# Reading binder edits against an HdeA/HdeB family protein

The target is an HdeA/HdeB family protein from Thalassovita, and the sequence used here may be one domain of it.

Target sequence: MIRALTRALTIAALVTAAPALAETAQERQQRCGIQTGIVQQAVTLRAGRKSQKGATRRILRSDAIAGTKYERNVDILVQWVYGLPQDQLTDDTVTTFEAACNDYKQ

Starting design, an 84-residue minibinder: SAEEIREEMMDIINEYKKEIKKLDDEEAEKAKEKAREKLKRVLKEAEKKGAGPRVELLYIFALLHVEFVILKLLRERRRRRRKQ

In silico complex, binder last:
Amino acid sequence: MIRALTRALTIAALVTAAPALAETAQERQQRCGIQTGIVQQAVTLRAGRKSQKGATRRILRSDAIAGTKYERNVDILVQWVYGLPQDQLTDDTVTTFEAACNDYKQ
Amino acid sequence: SAEEIREEMMDIINEYKKEIKKLDDEEAEKAKEKAREKLKRVLKEAEKKGAGPRVELLYIFALLHVEFVILKLLRERRRRRRKQ
Repeated sequence: MIRALTRALTIAALVTAAPALAETAQERQQRCGIQTGIVQQAVTLRAGRKSQKGATRRILRSDAIAGTKYERNVDILVQWVYGLPQDQLTDDTVTTFEAACNDYKQ
Repeated sequence: SAEEIREEMMDIINEYKKEIKKLDDEEAEKAKEKAREKLKRVLKEAEKKGAGPRVELLYIFALLHVEFVILKLLRERRRRRRKQ
């Protein structure tokens, strides 16, 4: 009886340990901070006349990005920055990106 | 597909751009929320279909596009008012 209940609790724990986890506010701010950091670096590198490929490689090798799950987002973020009109390469664009990122809740 | 999602979001942005030409500045600012809600629905439907993790970035880019559209219109309207 008692050992059967212990097995049931273990199975229940496995079931409850696999729920879809909602992102906390702190996790969202960290995600958006890292992604905004990529955008900021891309803006700086484009302003410094680095190529899109060169900027992508440099960001991928940075300590903040290398080996993280954010590597998969570098190409599309850099591509987006390099597609912006010149008059949108501003601090306001970077700030607006972070605000928009925080509006999306995972 | 990511291309279909991008096109759907572009359609919403173009509709907003056309709509705000008929609205005053305050109404155009308020209409942003309706455009944002339409974009969010596209994102949520794409997530249900397993569209992949990068679709969130397409949504964020679309939100910024909406902001740039209204900023350009408001700038043009200020310029015209100064020429009276």

The site is mostly helical. It includes the target's nonpolar Ile76, Leu77, Trp80, Phe97 and Ala100, along with Asp75, Thr96 and the loop residues Gln88 and Tyr104. The binder meets it mainly through helix 3, with some contact from helix 2.

All structures and effects on binding here are computed, and none has been tested by experiment. Each candidate edits the running best, initially the starting design, and is compared with it.

## Candidate 1

What follows from A51G in a binder loop and F68L in helix 3?

Prediction: The candidate is much less likely to bind, by the model. Position 51 has no steady target contact in either form. Leu68 keeps the old phenylalanine's contact with target Gln88 and adds Thr93, but binder Leu57 loses target Leu77. New salt bridges to target Asp87 and Asp92 do not rescue it, and the contacts leave the size of the drop unexplained.

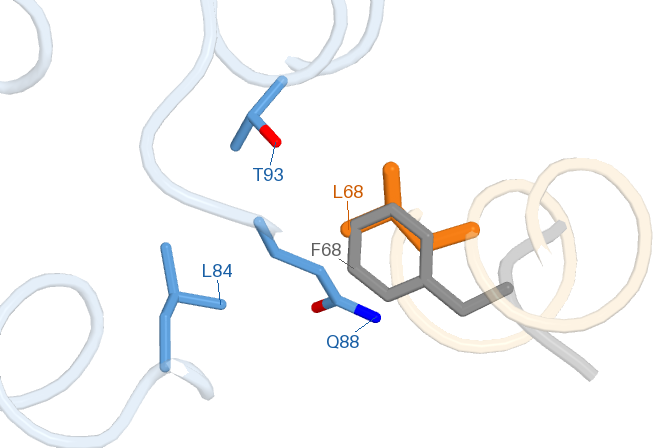
F68L is shown near target Leu84, Gln88 and Thr93, with the old side chain gray, the new one orange and target residues blue. Only one of the repeated predictions is pictured each time, with dashes for its possible hydrogen bonds; the discussion ignores those that don't recur across predictions.

## Candidate 2

How do F61M and E67D, both in helix 3, fare?

Prediction: The pair is computed to be unfavorable. Binder Phe61 rests against target Ile76, Leu77 and Trp80, whereas methionine misses Leu77. The shorter Asp67 gives up the glutamate's contact with target Thr96, and binder Ile60 and Leu63 lose target Ala100. Looser packing is a plausible cause.

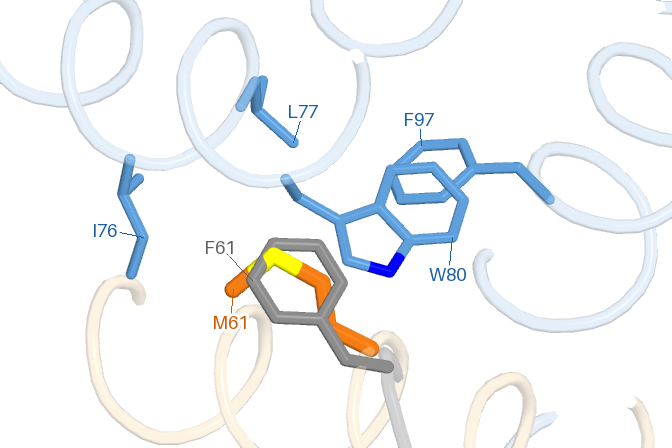
F61M is shown with target Ile76, Leu77, Trp80 and Phe97.

## Candidate 3

What happens with E7K in helix 1 and P53E and F68L in helix 3?

Prediction: The calculation disfavors this combination. Binder Glu53 forms a salt bridge with target Arg72, which proline only grazes. Leu68 trades target Gln88 for Thr93 and Thr96, while position 7 stays out of steady contact. The contacts offer no clear cause, and an attractive charge pair evidently does not guarantee a gain.

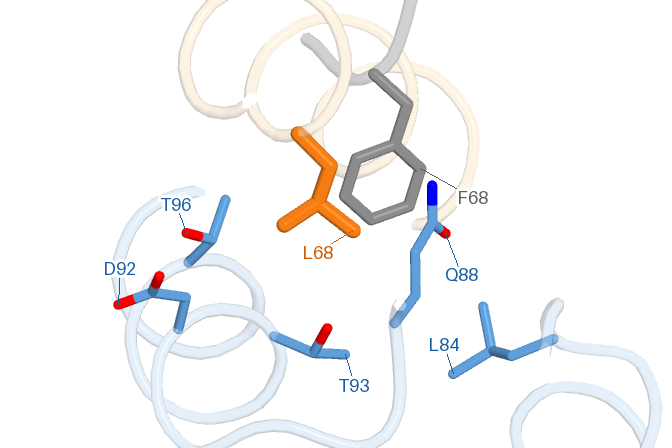
F68L is shown near target Gln88, Thr93 and Thr96.

## Candidate 4

How does helix 3 respond to P53A, E56P and F61E?

Prediction: The effect is strongly negative, and the model cannot place the binder reliably. In the running best, Pro53 grazes target Arg72, Glu56 meets target Tyr104 and Gln106, and Phe61 lies in the nonpolar patch. Glutamate at 61 would bury a charge, and proline at 56 removes a backbone hydrogen-bond donor. Either could be responsible.

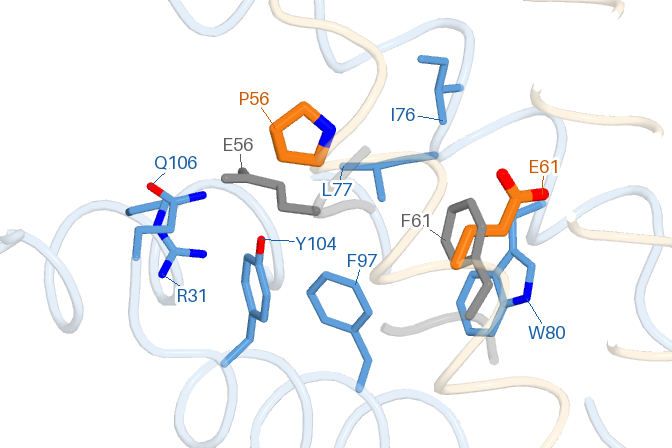
F61E and E56P are shown with target residues including Leu77, Trp80 and Tyr104.

## Candidate 5

What comes of F61L and H65L, a turn apart in helix 3?

Prediction: This candidate is expected to be a much stronger binder, and it becomes the running best. Binder Leu61 keeps target Leu77 and Trp80, exchanges Ile76 for Phe97, and hydrogen-bonds to Trp80 through its backbone. His65 has no steady partner, but Leu65 also settles against Trp80. The leucines probably give the tryptophan's broad ring a better nonpolar cover, though their contributions cannot be separated.

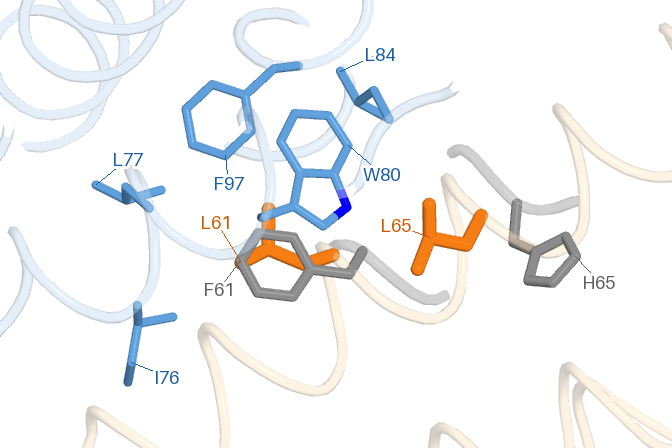
F61L and H65L are shown with target Leu77, Trp80 and Phe97.

## Candidate 6

What do K40R in helix 2 and E56V in helix 3 bring?

Prediction: Binding is less likely, by the model. Binder Val56 still touches target Tyr104 and Gln106, but its hydrocarbon side chain cannot retain the glutamate's hydrogen bond to Gln106. Position 40 has no steady contact as lysine or arginine. The missing bond may matter here, but neither edit is isolated.

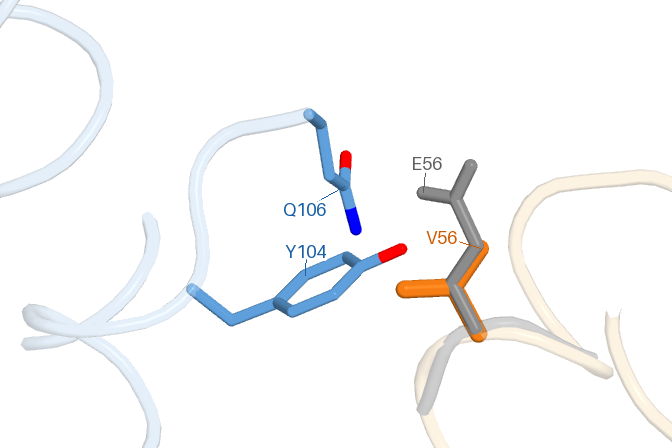
E56V is shown beside target Tyr104 and Gln106.

## Candidate 7

How do L43H and E47M in helix 2 combine with L64T in helix 3?

Prediction: The set is computed to be highly unfavorable. Binder His43 adds a hydrogen bond to the leucine's contact with target Tyr104, while Met47 loses the glutamate's light touch on that residue. Thr64 keeps target Trp80 and Phe97 and exchanges Ala100 for Thr96. Binder Leu57 loses target Leu77, and binder Arg54 loses its bond to the target Arg72 backbone. These mixed changes single out no edit.

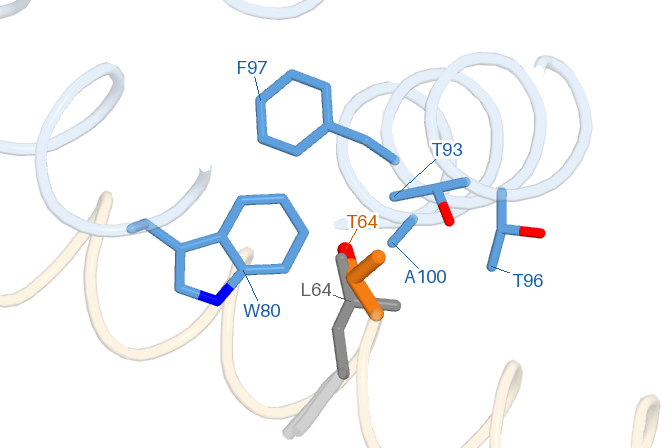
L64T is shown with target Trp80, Thr96, Phe97 and Ala100.

## Candidate 8

What results from pairing K40R with F68L?

Prediction: The calculation strongly disfavors the pair. Binder Phe68 now lies against target Trp80, Leu84, Gln88 and Thr93. The smaller leucine loses Leu84 and only brushes the others and Thr96, while Arg40 has no steady partner. Leucine may fill this space poorly with its present neighbors, although K40R could also contribute.

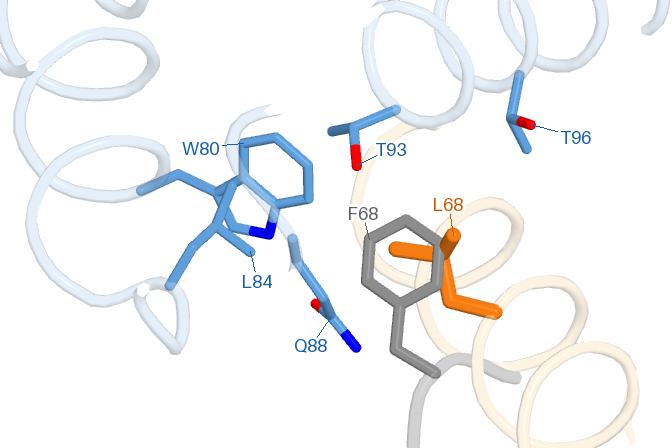
F68L is shown among target Trp80, Leu84, Gln88, Thr93 and Thr96.

## Candidate 9

What is the effect of Y59M and F68A in helix 3?

Prediction: A much weaker binder is expected, and it docks in another arrangement. Binder Tyr59 meets target Tyr104, and Phe68 meets the region around target Trp80 and Gln88, but neither replacement holds a steady contact. Removing rings at well-separated points may leave the helix poorly anchored.

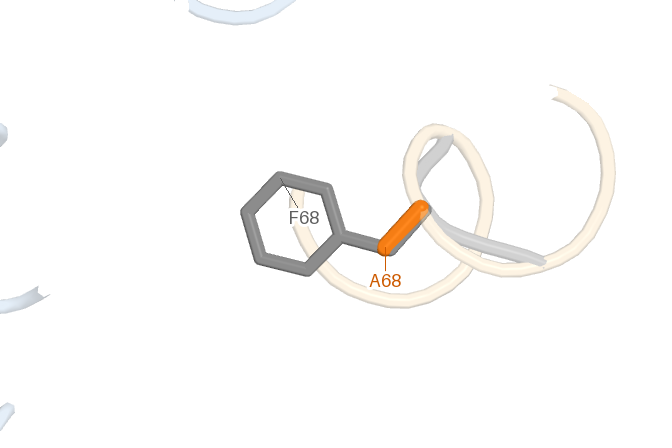
F68A is shown with the old binder overlaid on the new pose and no target residue close enough to draw.

## Candidate 10

What about the adjacent helix 3 edits I60L and L61A?

Prediction: The effect is large and negative, with no dependable placement of the binder. In the running best, Ile60 touches target Ala100 and Tyr104, and Leu61 touches target Leu77, Trp80 and Phe97. Alanine probably leaves a gap in this nonpolar center, and the altered branching at 60 may add to the cost.

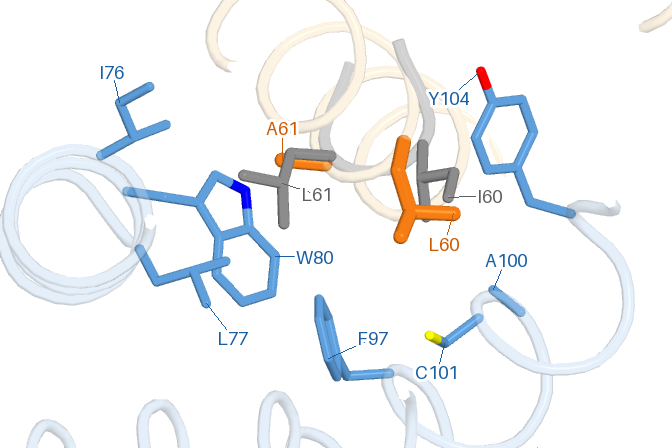
I60L and L61A are shown with target residues including Trp80, Phe97 and Ala100.

## Candidate 11

How do R54V and L57F, early in helix 3, fare?

Prediction: The candidate is far less likely to bind, and the model settles on no trustworthy complex. Binder Arg54 supplies a salt bridge to target Asp75 and a hydrogen bond to the target Arg72 backbone, which a valine side chain cannot make. Phenylalanine may also crowd the space binder Leu57 occupies among target Asn73, Ile76, Leu77 and Phe97.

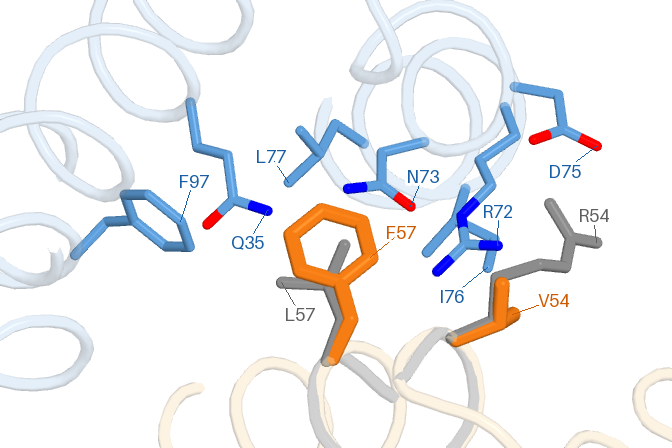
L57F and R54V are overlaid on the earlier design's pose, near target Arg72, Asp75, Ile76 and Leu77.

## Candidate 12

What happens when I13V in helix 1 joins K40R and F68L?

Prediction: This is computed to be very unfavorable, and the binder's position becomes uncertain. Of the original residues, only Phe68 steadily touches the target. Shortening Ile13 could affect the binder's own packing, but the other edits already fare badly in candidate 8, so its role is unclear.

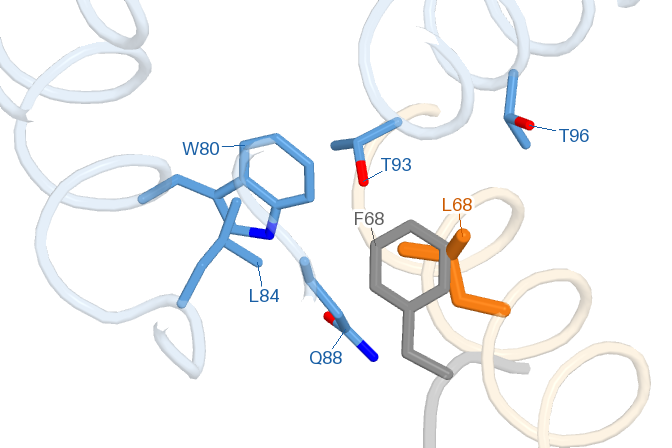
F68L is shown with target Trp80, Leu84 and Gln88.

## Candidate 13

How does F68L fare beside V69A?

Prediction: The pair is heavily disfavored by the calculation and yields no reliable docking. Binder Val69 has no steady target contact to lose, while Phe68 meets target Trp80 and its surroundings. Trimming both side chains might loosen this part of helix 3, but the contacts cannot confirm that.

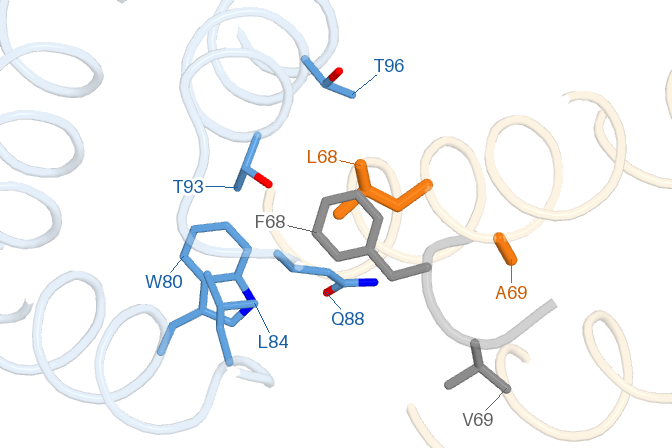
F68L and V69A are shown near target Trp80, Gln88 and Thr93.

## Candidate 14

What follows from L43H, I60T and F68L?

Prediction: Much weaker binding is expected, with no convincing bound arrangement. Binder Leu43 and Ile60 both touch target Tyr104 in the running best, and Ile60 also covers target Ala100. Making both more polar while shrinking Phe68 may remove too much nonpolar surface.

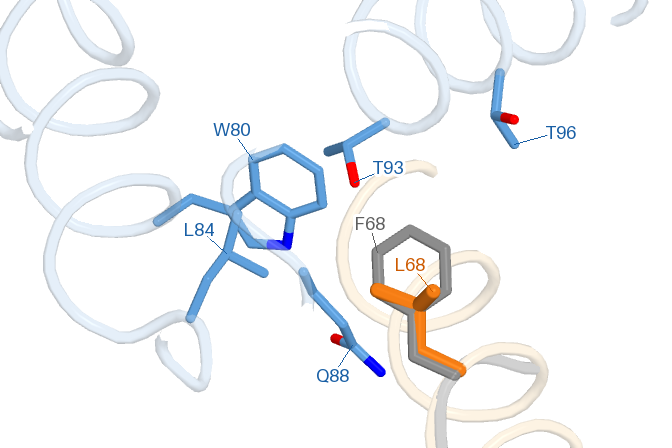
F68L is overlaid on the earlier design's pose, near target Trp80, Leu84 and Gln88.

## Candidate 15

What do E56V, L64T and F68L do together in helix 3?

Prediction: The effect is positive, and this candidate becomes the running best. Binder Val56 keeps target Tyr104 but loses Gln106. Thr64 exchanges target Ala100 for Thr96 while retaining Trp80 and Phe97. Leu68 leaves target Trp80 and Leu84 and sits against Gln88, Thr93 and Thr96. Binder Ile60 regains target Phe97, and binder Lys72 forms a salt bridge with target Asp87.

Each edit appears earlier in a losing candidate, so context seems decisive. Smaller side chains at both 64 and 68 may let the helix settle against the target's threonines, though no candidate isolates that pair.

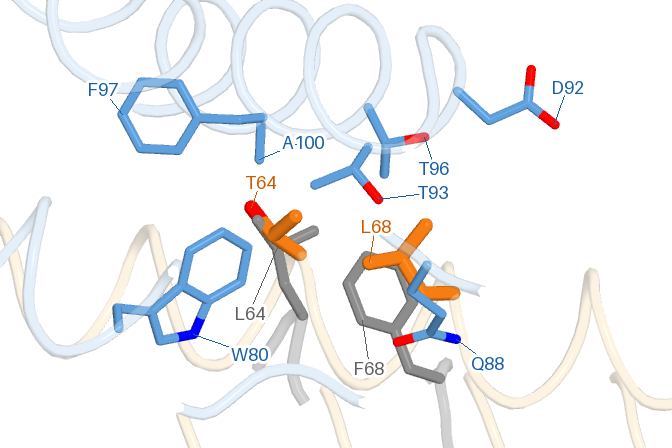
F68L and L64T are shown with target Trp80, Gln88, Thr93, Thr96 and Phe97.

## Candidate 16

What comes of L43V and E47N in helix 2?

Prediction: The model finds binding much less likely and places the binder differently. Binder Leu43 touches target Tyr104, and Glu47 hydrogen-bonds to it. Val43 instead meets target Ile76, while Asn47 grazes target Gln79 and Trp80. The shorter side chains may lack the reach to hold the tyrosine.

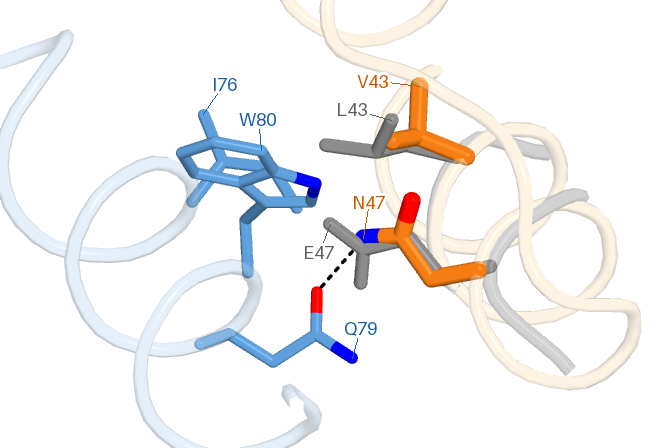
L43V and E47N are shown near target Ile76, Gln79 and Trp80, with the old binder overlaid on the new pose.

## Candidate 17

What is the result of N14Q in helix 1 and L43H in helix 2?

Prediction: The calculation is essentially indifferent, so the running best stays. Position 14 has no steady contact either way. Binder His43 preserves the leucine's contact with target Tyr104 and adds a hydrogen bond, whose benefit may be offset by the cost of removing water from a polar ring.

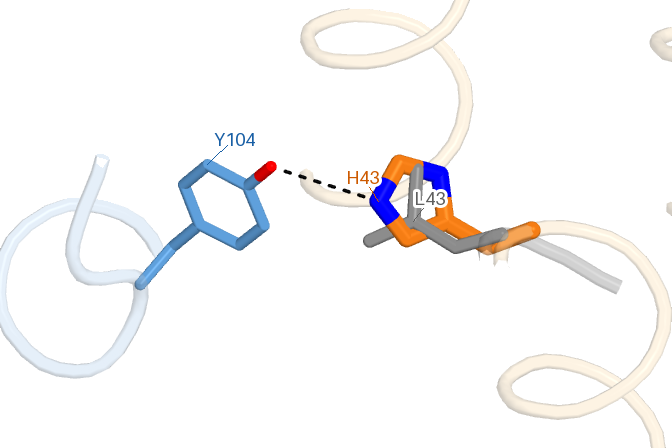
L43H is shown beside target Tyr104.

## The resulting design

The overall best is candidate 15, carrying E56V, F61L, L64T, H65L and F68L. It is predicted to be a much stronger binder than the start, with a confidently modeled interface.

Final sequence: SAEEIREEMMDIINEYKKEIKKLDDEEAEKAKEKAREKLKRVLKEAEKKGAGPRVVLLYILALTLVELVILKLLRERRRRRRKQ

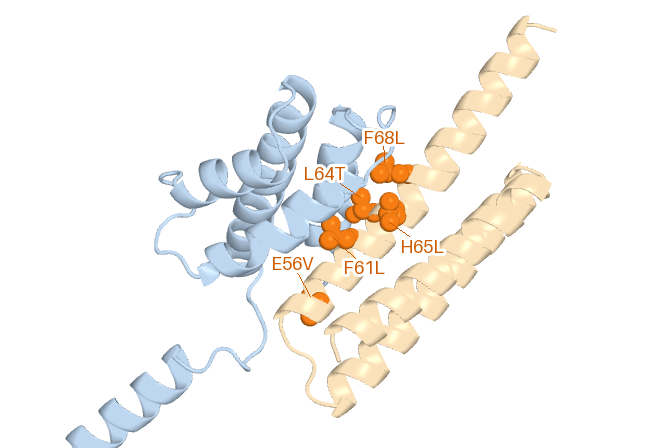
The final complex is shown with the target pale blue, the binder pale orange and side chains that differ from the start as orange spheres.

## What this target wants

The predictions favor a nonpolar face on binder helix 3. Leu57, Ile60, Leu61 and Leu65 cover the target patch of Ile76, Leu77, Trp80, Phe97 and Ala100, and the large gain comes with leucines at 61 and 65 together. Thr64 and Leu68 suit the region around target Thr96 when introduced jointly with Val56; all other candidates introducing any of these edits are disfavored.

Around target Tyr104, the predictions favor keeping binder Tyr59, a side chain with the reach of leucine or histidine at 43, and a hydrogen-bonding glutamate at 47. At the rim, binder Arg36, Arg54, Lys72 and Arg75 pair with target Asp103, Asp75, Asp87 and Asp92, respectively, although added salt bridges also appear in losing candidates.

The calculations argue against charge or alanine at 61, proline at 56, threonine at 60, shortening both 43 and 47, removing the rings at both 59 and 68, and replacing Arg54 while enlarging Leu57. Each warning comes from combined edits, so it applies most firmly to the combination modeled.